The target is a VWFC domain-containing protein from a weevil (Curculionidae). Its binding site consists of strands and loops flanked by helical residues, and mixes hydrophobic with charged side chains.

Target sequence: MYTTVLMLLNIMPLILTSENCDKYGILLYEDIGCKPVMNATESCPSRYDCNFSRPKSGCTFKGKNYNPGEDIESELTYSACSIGCRCEDFNFIRCAVLDCPEHLGGYPEPDCLPKYELGKCCATEQICNATAEAKTCQVDGETYSIGAKFYPKNTCFSCICHANFTGEYDEETCMRQNCVAEIYSNEQINQKCAPAYFNFHSDEVLCCPNEFLCPEPTDDIKVVNFQADANATFQCQYGAGELKVGEGFHRRINKYGKDRNLLCECIMPPLVTCREV

Starting 66-residue minibinder: MYLDPEKVRRERADDGTLYFYPKDDSIKLEDIVPELFDIVDDDDDDPEVIVYPSPDNPAPYVIRFR

At the outset, the binder's fourth strand pairs with the target backbone at V97 and D99, while its first helix lies across target I83, G84, R94 and C95. Every structure and outcome here is computed, and nothing has been measured.

Trial 1 makes I63L in the binder's fourth strand, where isoleucine only grazes target I83, A96, V97 and L98. The substitution is predicted to enhance affinity greatly and becomes the running best. Leucine settles against target L98, probably because branching farther from the backbone fits this hydrophobic surface better.

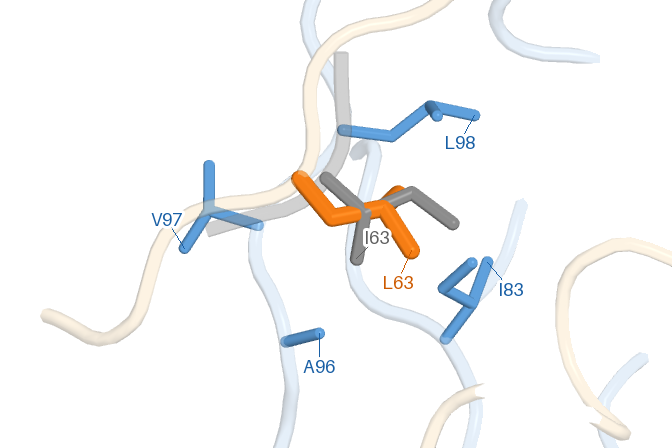
I63L beside target I83, A96, V97 and L98, with the old side chain gray, the new one orange and the target's residues blue. Each close-up shows one of several predicted models, with close polar atoms joined by dashes; only those that persist from model to model count as bonds in the text.

Trial 2 tries F37W in the first helix, where phenylalanine rests on target R86, R94 and C95. With this mutation, the binder is expected to underperform the running best. Tryptophan keeps those partners and hydrogen-bonds to the backbone of target G84, but packing elsewhere on target A96 and Y184 is lost. The larger ring may shift how the binder sits.

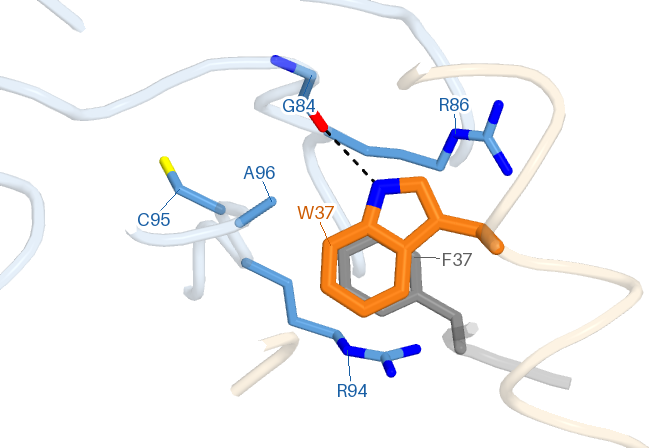
F37W with target G84, R86, R94 and C95.

Trial 3 makes L29T at a helix position that leans on target L98. The variant is predicted to bind worse. Threonine merely brushes target I83 and is probably too short and polar to replace leucine's hydrophobic contact.

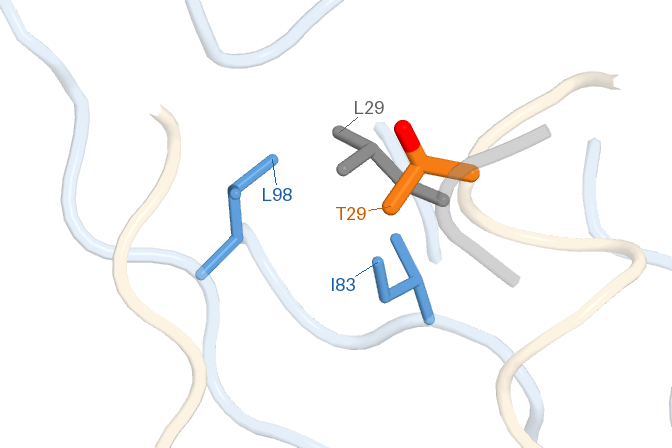
L29T with target I83 and L98.

Trial 4 introduces P22F in the second strand, where proline has no lasting contact with the target. The substitution enhances modelled affinity and is carried forward. Phenylalanine also stays off the target, although binder L63 now packs against target A96. The effect may be indirect, through the binder's own fold.

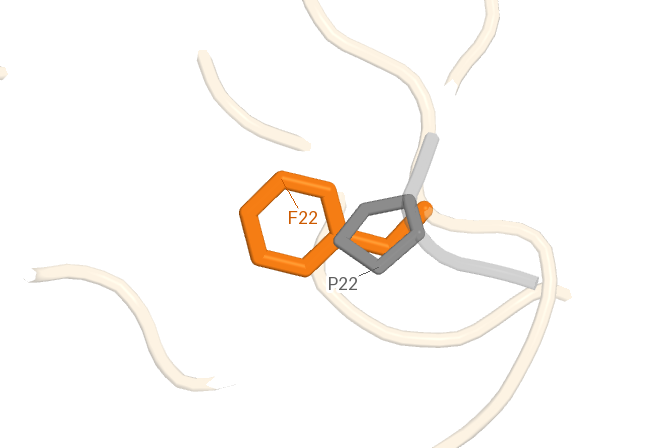
P22F, with no target residue near enough to draw.

Trial 5 makes D41S at a helix aspartate that forms a salt bridge with target R94. As long as D41S is included, the binder is predicted to trail the running best. Serine scarcely reaches that arginine, so the missing charge pair is the likely cause. Binder R66 also loses its hydrogen bond to the backbone of target Y184.

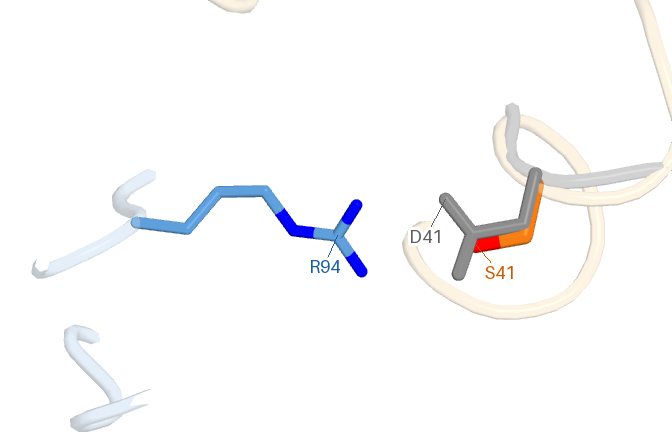
D41S with target R94.

Trial 6 tries Y61K in the fourth strand, where tyrosine lies against target L98, P101 and C122. The variant is predicted to bind far worse. Of those partners, lysine keeps only L98. A flexible, charged chain seems a poor substitute for a broad ring on this nonpolar patch.

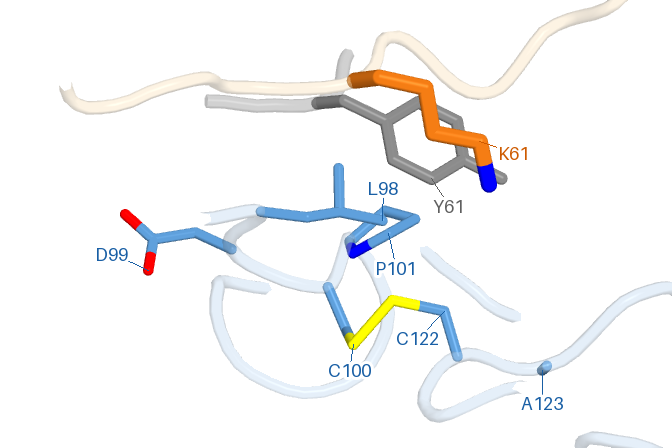
Y61K with target L98, P101 and C122.

Trial 7 reverses a charge with E30K, at a helix glutamate that skims target S74, I83 and G84. The substitution is about neutral for predicted affinity and is not retained. Lysine adds a hydrogen bond to target S74, which may be worth little in competition with water.

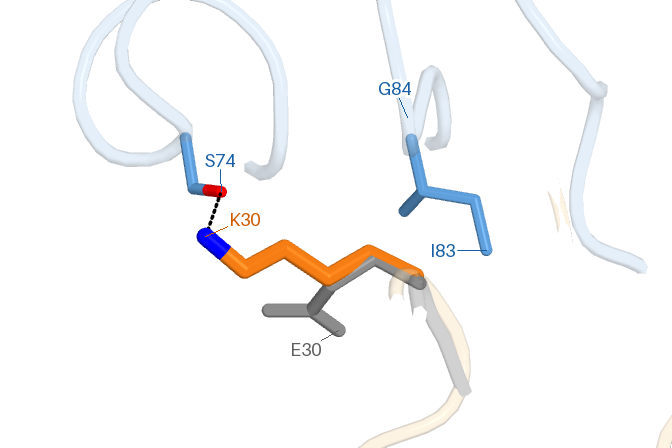
E30K with target S74, I83 and G84.

Trial 8 combines F37I, Y61M and R66W. The phenylalanine covers target R86, R94 and C95, and the tyrosine covers target L98, P101 and C122. The terminal arginine rests on target Y184 and hydrogen-bonds to its backbone. With all three mutations, the binder is expected to fall far behind the running best. Isoleucine holds only target R94, methionine loses target C122, and tryptophan meets target V97 and Y184 while its backbone bonds to target R94. Removing the original rings plausibly costs most, but the effects are not separated.

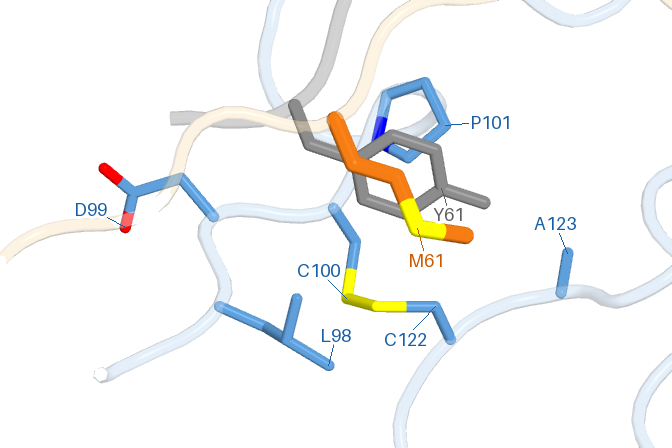
Y61M with target L98, P101 and C122.

Trial 9 makes L29M at the helix leucine that touches target L98. The variant is predicted to bind about as well, and leucine stays. Methionine preserves that contact, suggesting that another sufficiently long hydrophobic chain can serve here.

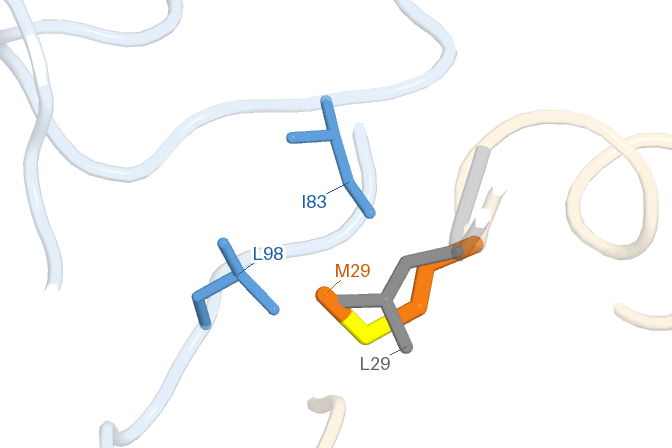
L29M with target I83 and L98.

Trial 10 tries F37L, replacing the ring that lies on target R86, R94 and C95. The substitution sharply reduces predicted affinity. Like isoleucine, leucine retains only target R94. A flat aromatic face probably spans the two arginines in a way that a branched aliphatic chain cannot.

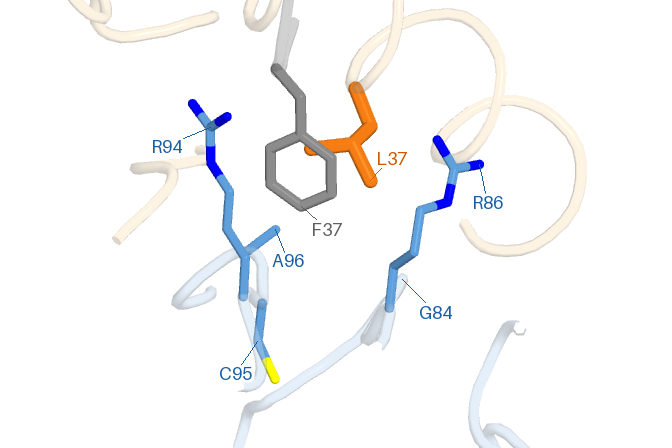
F37L with target R86, R94 and C95.

Trial 11 makes R66N at the C-terminus, where arginine packs against target Y184 and bonds to its backbone. With R66N included, the binder is expected to outbind the running best, and it takes that place. Asparagine hydrogen-bonds to the backbone of target I93 and C95, its own backbone bonds to target R94 and C95, and it packs against target R94 and Y184. The short amide appears to fasten the binder's end to the target strand.

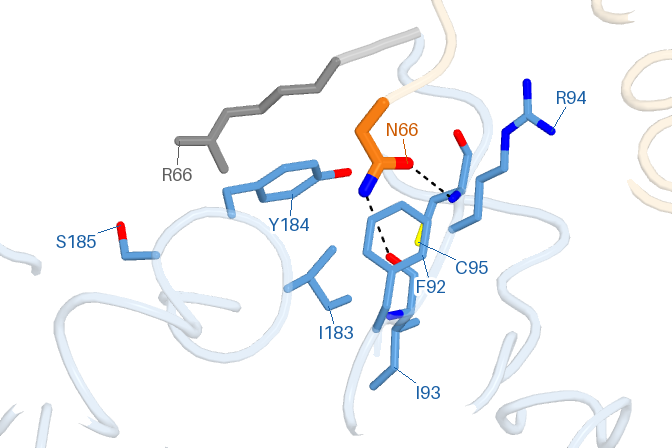
R66N with target I93, R94, C95 and Y184.

Trial 12 combines D41N, A59G and N66A. The aspartate pairs with target R94, the loop alanine touches target P101 and Y107, and the asparagine bonds along target I93 to C95. The variant is predicted to bind worse. The new residues make only glancing contact with target R94, P101 and C95, respectively. Lost charge pairing, packing and hydrogen bonding could each contribute.

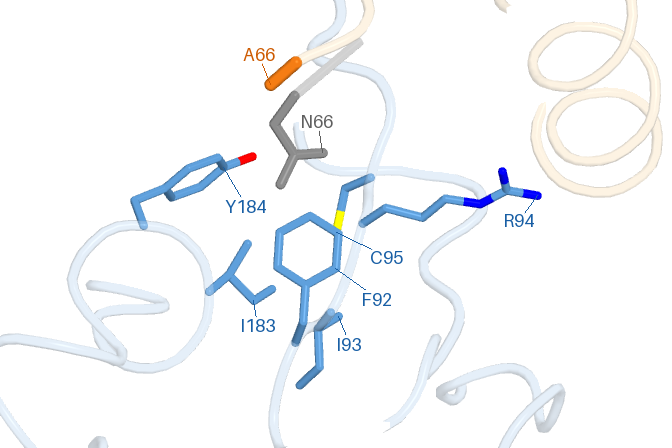
N66A with target I93, R94, C95 and Y184.

Trial 13 makes V62R in the fourth strand, where valine shares a backbone hydrogen bond with target D99 and touches target L104. The substitution is roughly neutral for computed affinity, so the running best stands. Arginine keeps both contacts and adds packing and a salt bridge with target D99. The cost of desolvating and ordering the long chain may offset these gains.

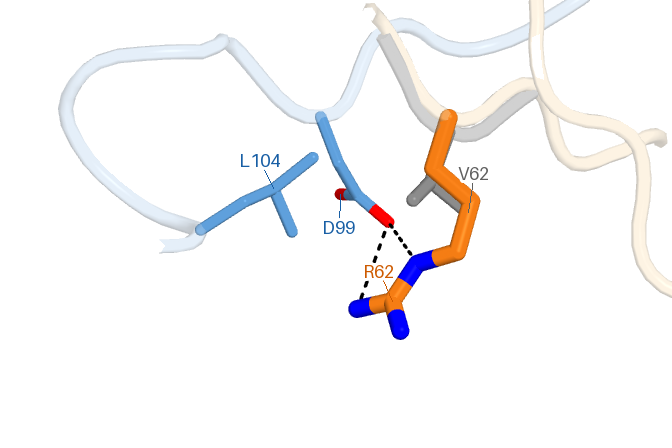
V62R with target D99 and L104.

Trial 14 joins R9K and K28E to V62R. Binder R9, in the first strand, and K28, in a loop, have no persistent target contacts, while V62 meets target D99 and L104. With this set included, the binder is predicted to outbind the running best, and all three mutations are kept. Binder R62 again forms a salt bridge with target D99, and the other two positions remain off the target. Since V62R alone is neutral, one or both of its companions probably contribute, though the contacts do not show how.

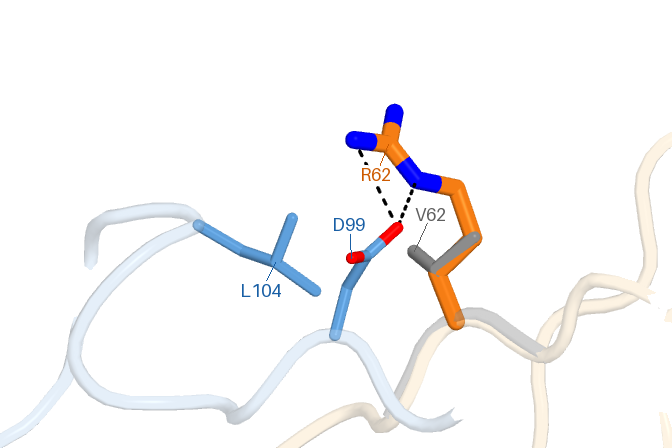
V62R in the triple variant, with target D99 and L104.

Trial 15 makes F37P at the helix ring that covers target R86, R94 and C95. The variant is predicted to bind far worse. Proline makes no stable target contact, and the salt bridge from binder D41 to target R94 disappears. Beyond removing the aromatic face, proline may distort the helix.

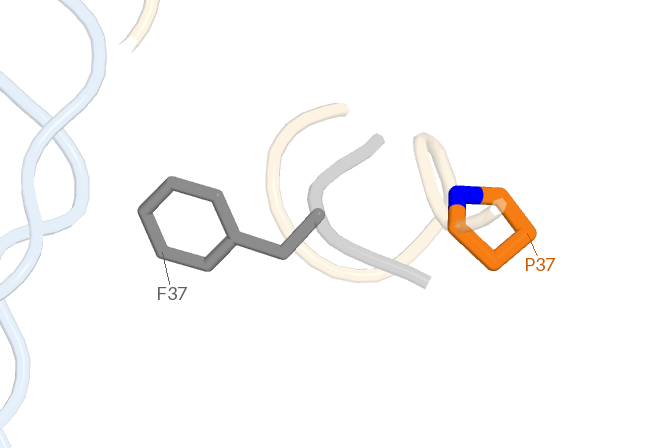
F37P with the old binder overlaid on the new pose and no target residue near enough to draw.

The best design overall comes from trial 14 and carries R9K, P22F, K28E, V62R, I63L and R66N. It is predicted to bind far better than the starting design, and its interface is modelled with confidence.

Final sequence: MYLDPEKVKRERADDGTLYFYFKDDSIELEDIVPELFDIVDDDDDDPEVIVYPSPDNPAPYRLRFN

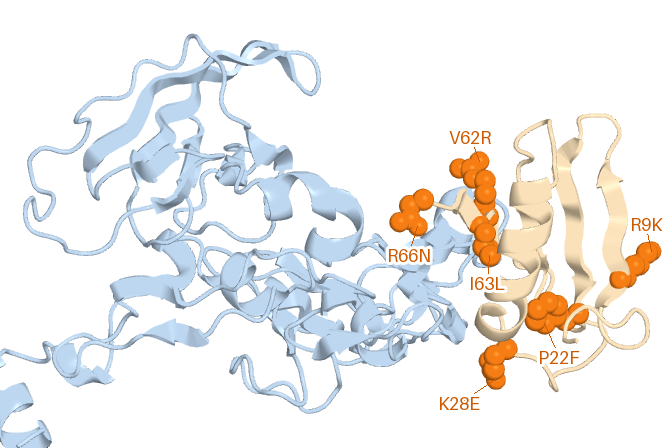
The final complex, with the target pale blue, the binder pale orange and side chains that differ from the start as orange spheres.

The predictions favor a binder strand that pairs with the target backbone at V97 and D99. Along it, they prefer tyrosine at binder position 61 against target P101 and C122, leucine at 63 against target A96 and L98, and, just beyond, asparagine at 66 to bond with the target strand. On the binder helix, they favor phenylalanine at 37 across target R86 and R94, aspartate at 41 opposite target R94, and leucine or methionine at 29. Position 30 tolerates either charge, and arginine at 62 accompanies a gain only alongside R9K and K28E. Away from the interface, phenylalanine is preferred to proline at 22.

The predictions argue against enlarging the ring at binder position 37 or exchanging it for an aliphatic chain or proline, against lysine at 61, and against small neutral polar residues at 29 or 41. They also give little reason to pursue an extra hydrogen bond or salt bridge for its own sake, especially at the expense of existing packing.